The antibody Fv studied here covers a helical surface of a putative protease inhibitor from Gammaproteobacteria, where acidic and basic side chains lie beside small nonpolar patches. Structures and outcomes alike come from computation, with no laboratory measurement behind them. Residues are numbered sequentially along each chain.

Target sequence: MMSIPYADNLKASKFAFQSYAALVLARQQKAPLGALREIWEHRADAASGLPLLQLGVALKTMGDATRGEEAIVLALKTPRIVMSGYGWVITVVHCATTR

Starting design: VH: DVQLQESGPSLVKPSQTLSLTCSVTGDSITSGSWSWIRKFPGNRLEYMGYVDIDGDASYNPSLKSRISITRDTSKNQYYLDLNSVTTEDTATYYCANSSFDYWGQGTLVTVSA VL: DIVLTQSPATLSVTPGNSVSLSCRASQSVQVFLHWYQQKSHESPRLLIKYVDILVSGIPSRFSGSGSGTDFTLSINSVETEDFGMYFCQQQYGSVYTFGGGTKLEIK

Backbone model:
């Protein structure tokens, strides 16, 4: 994994937070598609696949299957996917183990 | 099915403002972001900017002092204004959605005295 | 700005033969590299997104490969309707940019 400038780390953290919030709100049917699509516009900021997967599930839940499937495919092309030990969350600590 | 159509003048004099309209059908412009792209003679494409879901615009820095992208949600249209044009602004202008899977047909604008 | 350099500028091919078009980025764009076709008097048409994902409705003779800075569009068994301009585009940087294009023409 290459070093990222400080400003890019902030963008990655913002994208991760917004994608997590998007998933939480979508499960309550409270995530408007306009807001989800705005987060999607910043998908290049993702530092790992997990935020993209969360956003993809949120998009599908709120009715945009096309962007949702695109986000999931992009998540799988990203070198890191984080999975917790439970449920559907996948954690891959690839960068930490190869440096 | 989403369709985009550019309209506006085909000839503009130097120093004037180039103003174009993109009419969108098949989707609401409030449900996505919408872009302007131009193609110069010689096949060089330039991304100009977009208007987002909230009506806020973002511009290519090379154009920032001269460009304005706005929308009218009641007409389902968005607009390009490019100020102080020169002959170097002669190009085919396209509107497109921000994923670039839907494009207008393009409109040639010639800047000439 | 991230510069995309396409080569060759012009590629002459006999229908039925296969070709590869190159796109090189001045810095890594990761997988945020897309390919467009533009025929005379038409709008650009998205062919491939994210390096290698074929857009619905695009013939399977089109494929993409590469990563980071070096990308290739391949056309297996070129057909007469494939002649025209091909552009790569990056959507990684703060300003989206296009390559200068490759003209695919009949030999």
């Amino acid at each position: 994994m290459m070093s990222i400038p400080y400003a890019d780390n902030l963008k990655a953290s913002k994208f991760a937070f917004q994608s997590y919030a998007a998933l939480v709100l979508a499960r309550q049917q409270k995530a408007p598609l306009g807001a989800l699509r705005e987060i999607w516009e910043h998908r290049a900021d993702a530092a790992s696949g997990l935020p993209l997967l969360q956003l993809g599930v949120a998009l599908k839940t709120m009715g945009d299957a096309t962007r949702g499937e695109e986000a999931i495919v992009l998540a799988l092309k990203t070198p890191r996917i984080v999975m917790s030990g439970y449920g559907w969350v996948i954690t891959v600590v690839h960068c930490a183990t190869t440096r | 099915d989403v369709q985009l159509q550019e309209s506006g003048p085909s000839l503009v004099k130097p120093s004037q403002t180039l103003s174009l309209t993109c009419s969108v059908t098949g989707d609401s412009i409030t449900s996505g972001s919408w872009s302007w792209i131009r193609k110069f003679p010689g096949n060089r494409l330039e991304y100009m900017g977009y208007v987002d879901i909230d009506g806020d615009a973002s511009y290519n820095p090379s154009l920032k002092s001269r460009i304005s992208i706005t929308r009218d949600t009641s007409k389902n249209q968005y607009y390009l204004d490019l100020n102080s044009v020169t002959t170097e602004d002669t190009a085919t202008y396209y509107c497109a959605n921000s994923s670039f899977d839907y494009w207008g047909q393009g409109t040639l604008v010639t800047v000439s005295a | 700005d991230i510069v995309l350099t396409q080569s060759p500028a012009t590629l002459s091919v006999t229908p039925g033969n296969s070709v590869s078009l190159s796109c090189r980025a001045s810095q890594s764009v990761q997988v945020f590299l897309h390919w467009y076709q533009q025929k005379s008097h038409e709008s650009p048409r998205l062919l491939i997104k994210y390096v290698d994902i074929l857009v619905s409705g695009i013939p399977s003779r089109f494929s993409g490969s590469g990563s980071g800075t070096d990308f290739t569009l391949s056309i297996n068994s070129v057909e007469t309707e494939d002649f025209g301009m091909y552009f790569c585009q990056q959507q990684y940087g703060s300003v989206y940019t296009f390559g200068g294009g490759t003209k695919l023409e009949i030999k």

The predicted interaction is essentially unaffected by light-chain I53S, in CDR-L2. Ile53 packs against target Val73 and Lys77, whereas serine hydrogen-bonds to Lys77, and heavy-chain Ile53 gains contact with target Glu38. These exchanges appear to balance, and the starting design is retained.

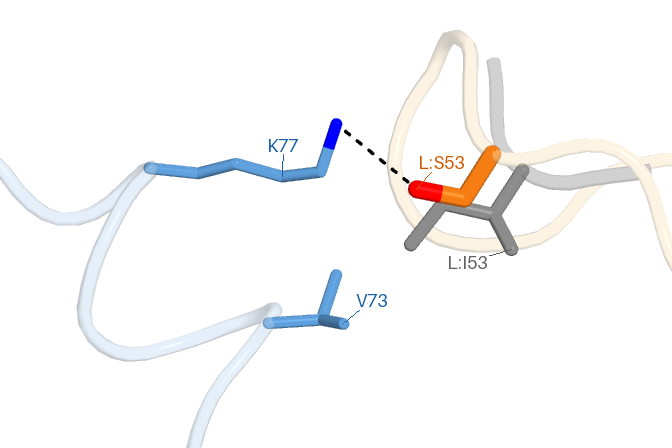
Light-chain I53S beside target Val73 and Lys77, with the old side chain gray, the new one orange and target residues blue. Only one of the repeated predictions is pictured each time, with dashes for its possible hydrogen bonds; the discussion ignores those that don't recur across predictions.

Light-chain D52W, in the same loop, is a large loss for predicted binding. Asp52 forms a salt bridge with target Lys77, which a bulky, neutral tryptophan cannot replace. The variant cannot be placed reliably, so lost charge and added bulk both remain possible causes.

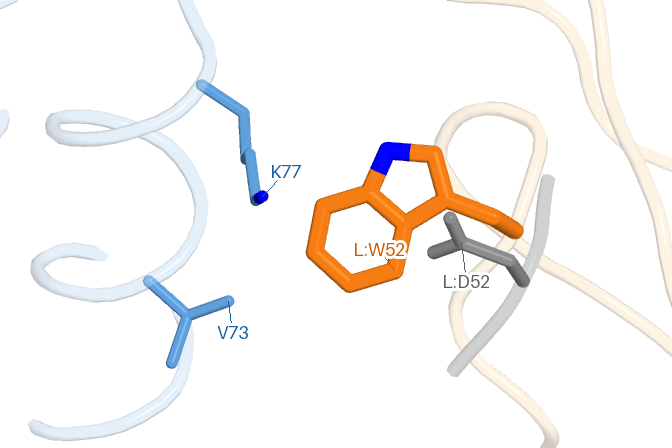
Light-chain D52W near target Val73 and Lys77.

When light-chain Y50E is introduced into CDR-L2, predicted binding declines sharply. Tyr50 hydrogen-bonds to target Arg43 and Glu70 and packs against Glu70, Leu74 and Lys77. Glutamate yields no dependable model, plausibly because it brings negative charge close to Glu70 and covers Leu74 poorly.

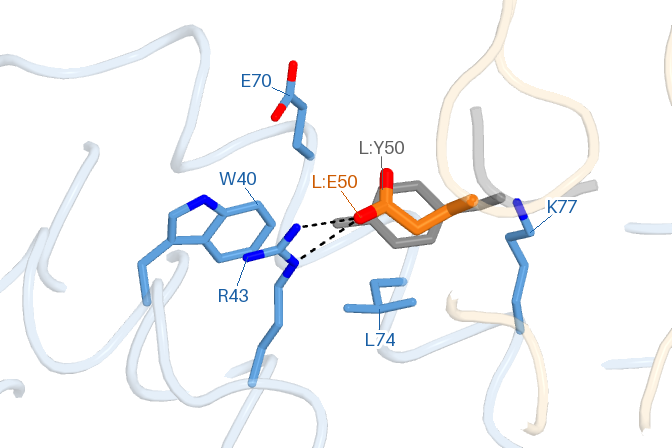
Light-chain Y50E among target Trp40, Arg43, Glu70, Leu74 and Lys77.

The modelled interaction also suffers greatly with light-chain Y50N, which again leaves the complex uncertain. Asparagine is neutral, so repulsion cannot explain both results; the loss of nonpolar packing is the likelier common cause.

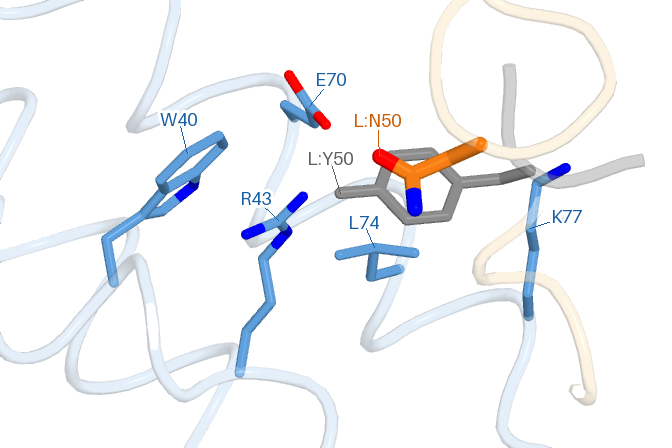
Light-chain Y50N among target Trp40, Arg43, Glu70, Leu74 and Lys77.

Heavy-chain S31E, in CDR-H1, is of little consequence for predicted binding. Glutamate preserves the backbone hydrogen bond to target Arg37 and adds a salt bridge to it, perhaps barely repaying the cost of shedding water. Serine is retained.

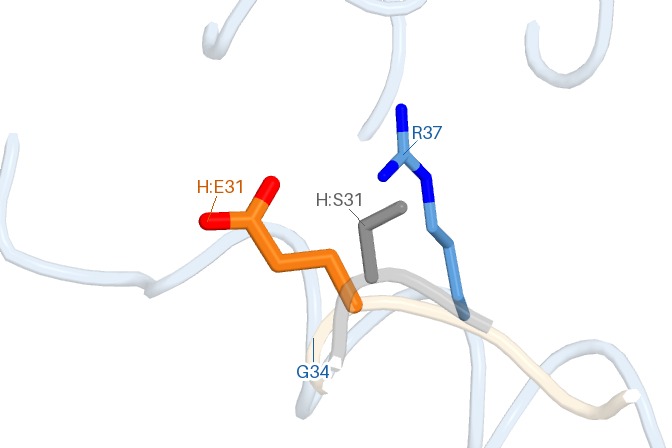
Heavy-chain S31E beside target Gly34 and Arg37.

With light-chain F32W in CDR-L1, predicted binding falls steeply. Phe32 rests against target Arg43, Ala44 and Leu74, while the tryptophan variant has no trustworthy placement. The larger ring may not fit this space.

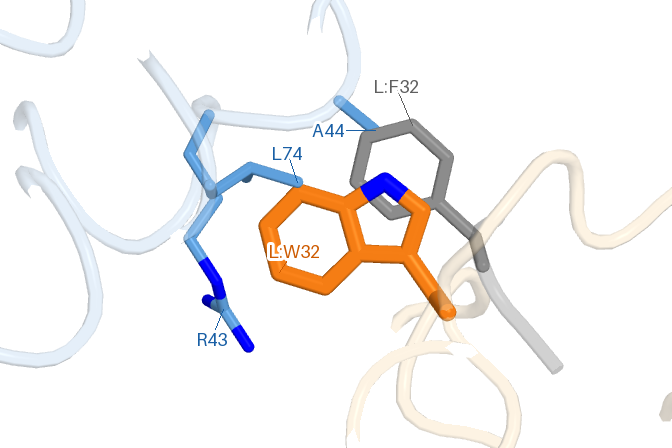
Light-chain F32W against target Arg43, Ala44 and Leu74.

The predicted interaction benefits from heavy-chain S33R, in CDR-H1. Serine only grazes target Glu41, but arginine forms salt bridges with Glu38 and Glu41, packs against the latter and hydrogen-bonds to His42. Its reach and positive charge seem well matched to this acidic pair, and the variant becomes the best design so far.

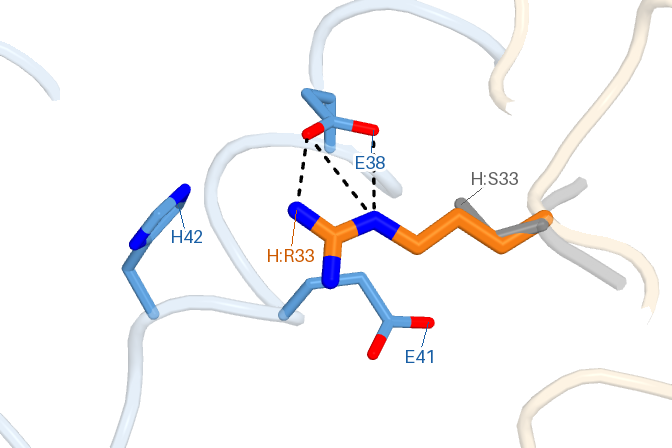
Heavy-chain S33R facing target Glu38, Glu41 and His42.

Light-chain K49Y, in the framework, is a loss for predicted binding. Tyrosine keeps the packing against target Glu70 but forfeits the salt bridge, and neighbouring light-chain Tyr50 loses its contacts with Glu70 and a backbone hydrogen bond to Lys77. New links from heavy-chain Asp27 to target Arg37 and heavy-chain Ser99 to target Arg67 evidently do not compensate.

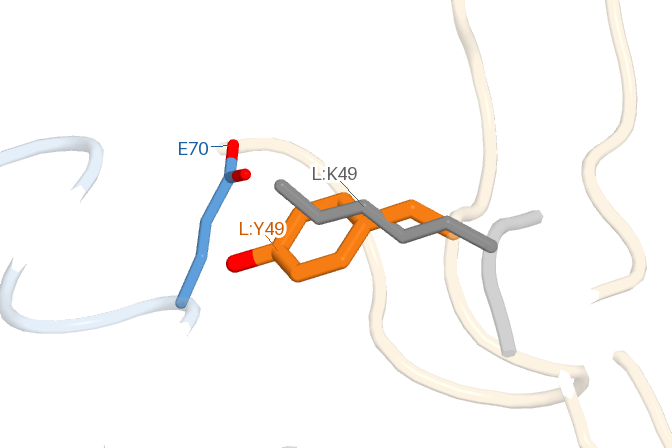
Light-chain K49Y beside target Glu70.

When light-chain Y92F is introduced into CDR-L3, predicted binding holds steady. Either ring merely brushes target Ala44, suggesting that the hydroxyl contributes little. Although heavy-chain Ser98 gains a hydrogen bond to target Arg67, the substitution is not carried forward.

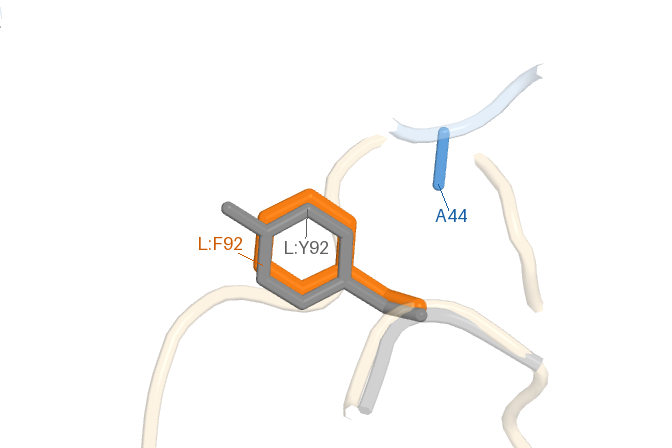
Light-chain Y92F near target Ala44.

The computed interaction suffers with light-chain Q91E, also in CDR-L3. A hydrogen bond to target Arg43 becomes a salt bridge, so the contacts alone do not explain the decline. A carboxylate may be costlier to bury here than a neutral amide.

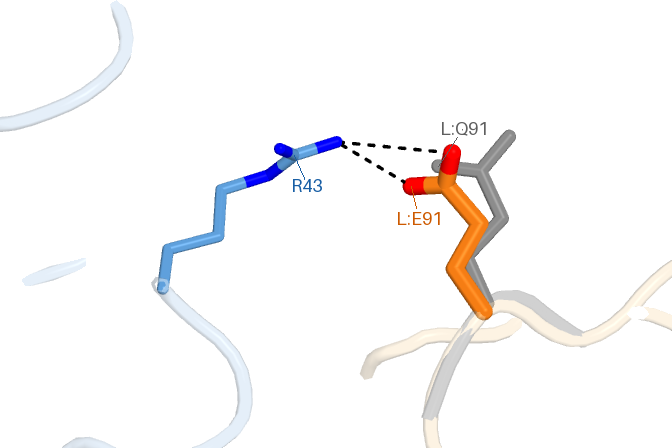
Light-chain Q91E at target Arg43, with the old binder superimposed on the new pose.

Heavy-chain S98G, in CDR-H3, is a setback for predicted binding. Serine hydrogen-bonds to target Glu41, which glycine scarcely reaches, and light-chain Tyr50 loses its backbone bond to target Lys77. Removing the hydroxyl probably costs an anchor and may also loosen the loop.

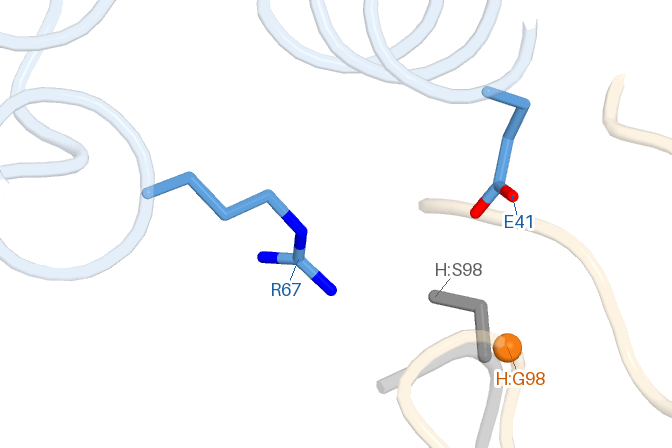
Heavy-chain S98G near target Glu41 and Arg67.

On introducing light-chain F32V, predicted binding drops markedly. Valine makes no lasting contact where phenylalanine covers target Arg43, Ala44 and Leu74. Light-chain Tyr50 again loses its backbone bond to Lys77, though heavy-chain Ser98 gains a bond to Arg67. Taken with the tryptophan result, this suggests a site closely matched to a phenyl ring.

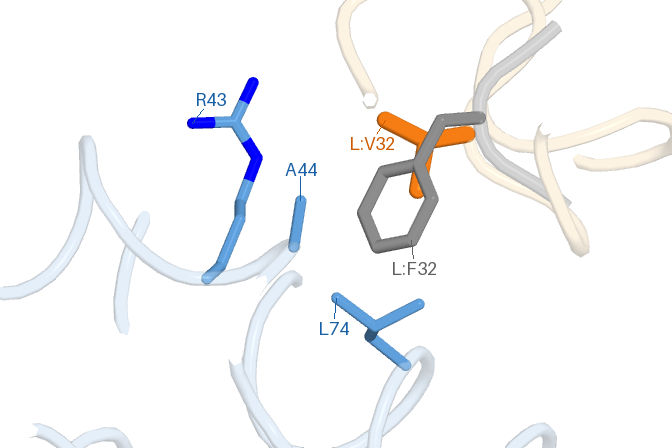
Light-chain F32V against target Arg43, Ala44 and Leu74.

The modelled interaction weakens with heavy-chain R33Y. Tyrosine packs against target Glu38 and Glu41 and hydrogen-bonds to Glu38, but both salt bridges and the bond to His42 disappear. Reach alone appears insufficient without charge, and arginine stays.

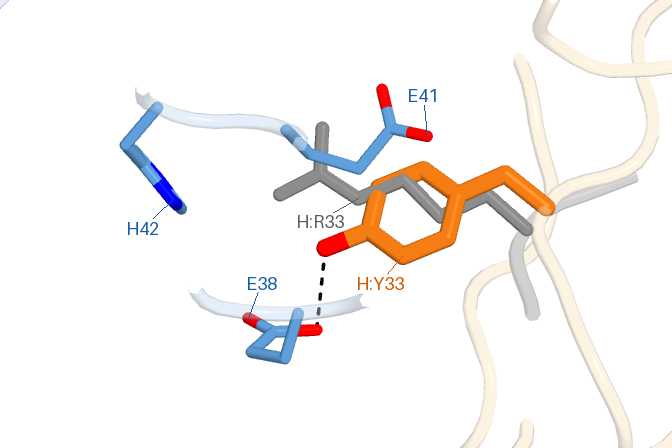
Heavy-chain R33Y facing target Glu38, Glu41 and His42.

Light-chain Y50V is a gain for predicted binding. Valine gives up the tyrosine's hydrogen bonds and its contact with target Trp40, yet still packs against Glu70, Leu74 and Lys77. Meanwhile, heavy-chain Asp27 pairs with target Arg37 and heavy-chain Ser98 bonds to Arg67. Unlike glutamate and asparagine, valine preserves a nonpolar surface, and its compactness may let the Fv settle better, although the earlier comparisons lack heavy-chain Arg33. This is now the best design so far.

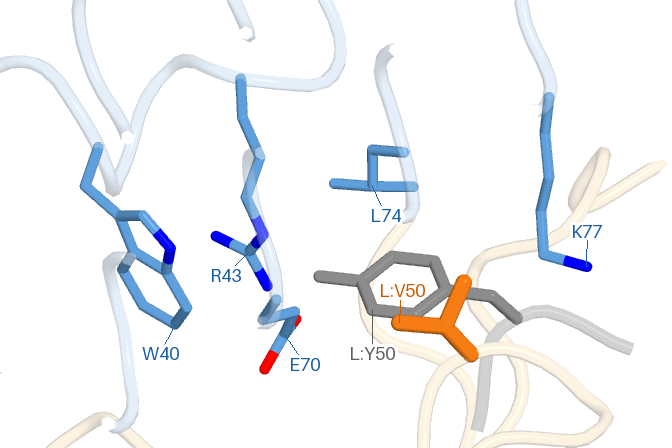
Light-chain Y50V among target Trp40, Arg43, Glu70, Leu74 and Lys77.

When light-chain I53S is introduced into this design, predicted binding improves. Serine, like isoleucine, touches target Val73, while light-chain Val50 now reaches Val73 too and heavy-chain Asp101 hydrogen-bonds to target Thr66. The smaller side chain may allow a closer approach. The substitution is carried forward, and its neutrality in the first round suggests that its value depends on the intervening changes.

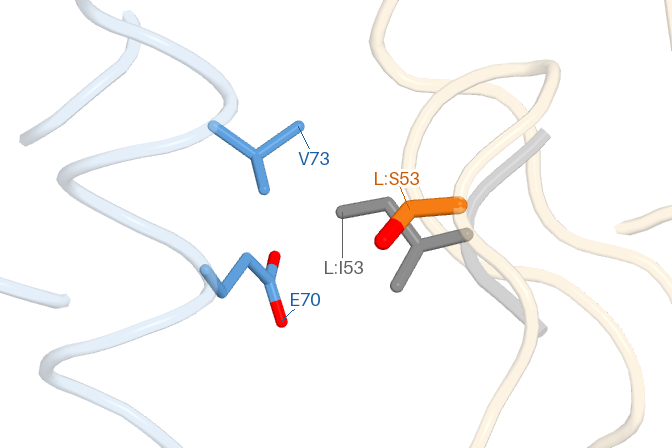
Light-chain I53S beside target Glu70 and Val73.

The predicted interaction is little changed by light-chain K49R. In this design lysine only packs against target Glu70, and arginine adds a salt bridge without evident benefit. Given the tyrosine result, a flexible, positive side chain may matter more than that particular bond. Lysine is retained.

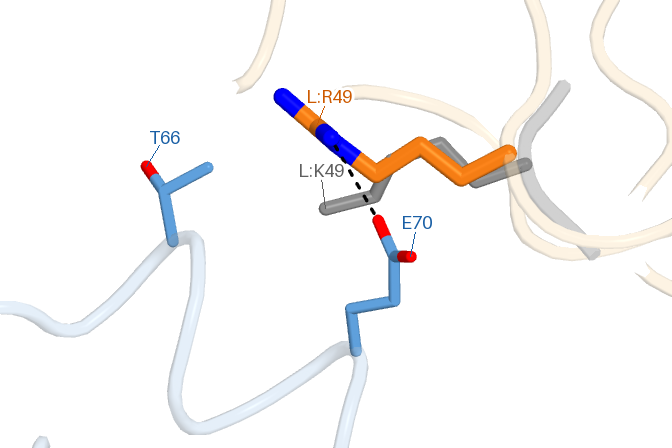
Light-chain K49R near target Thr66 and Glu70.

Light-chain V50P is a loss for predicted binding. Proline maintains packing against target Val73, Leu74 and Lys77 but no longer touches Glu70, and its ring may constrain the loop unfavourably. Nonpolar character alone therefore seems insufficient.

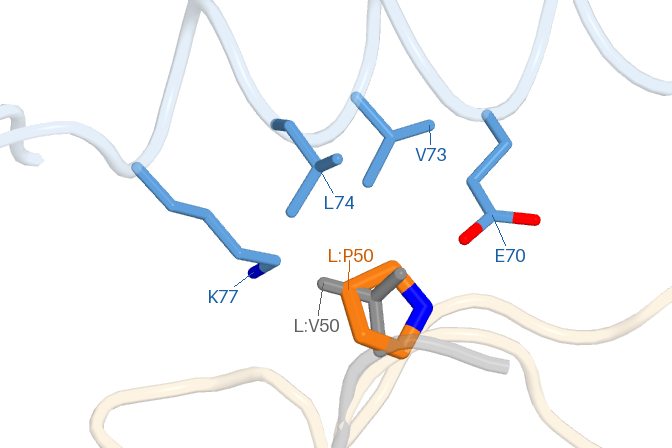
Light-chain V50P among target Glu70, Val73, Leu74 and Lys77.

The best design overall combines heavy-chain S33R with light-chain Y50V and I53S. Its interface is modelled with confidence, and its predicted binding is far better than that of the start.

Final design: VH: DVQLQESGPSLVKPSQTLSLTCSVTGDSITSGRWSWIRKFPGNRLEYMGYVDIDGDASYNPSLKSRISITRDTSKNQYYLDLNSVTTEDTATYYCANSSFDYWGQGTLVTVSA VL: DIVLTQSPATLSVTPGNSVSLSCRASQSVQVFLHWYQQKSHESPRLLIKVVDSLVSGIPSRFSGSGSGTDFTLSINSVETEDFGMYFCQQQYGSVYTFGGGTKLEIK

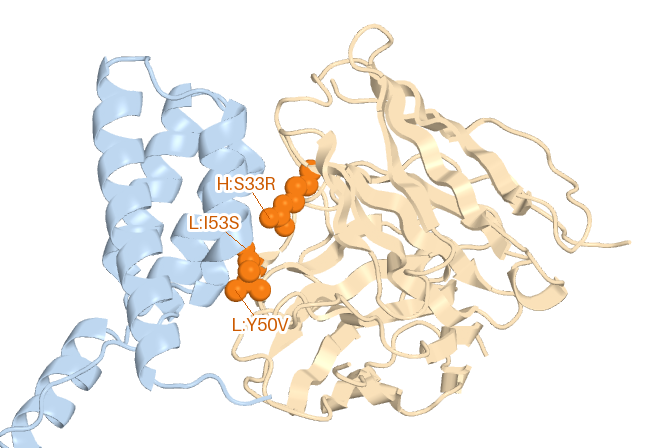
The whole final complex, with the target pale blue, the binder pale orange and side chains that differ from the start as orange spheres.

For this target, the predictions favor a binder that combines selective charge pairing with closely fitted packing. On the heavy chain, they favor a long, positive side chain at position 33 facing target Glu38 and Glu41, and a small hydrogen-bonding one at 98 between Glu41 and Arg67. On the light chain, they favor phenylalanine at 32 over target Arg43, Ala44 and Leu74, and compact, nonpolar valine at 50 against Glu70, Val73, Leu74 and Lys77, accompanied by serine at 53. Around this core they favor lysine or arginine at light-chain 49 beside target Glu70, aspartate at 52 opposite Lys77, and neutral glutamine at 91 beside Arg43.

The predictions disfavor glutamate, asparagine or proline at light-chain 50, a larger or much smaller residue at light-chain 32, aromatic replacements for these charged residues, and glycine at heavy-chain 98. Nor do they reward salt bridges for their own sake, since those added at heavy-chain 31 and light-chain 49 bring no computed gain, and the one at light-chain 91 accompanies a loss.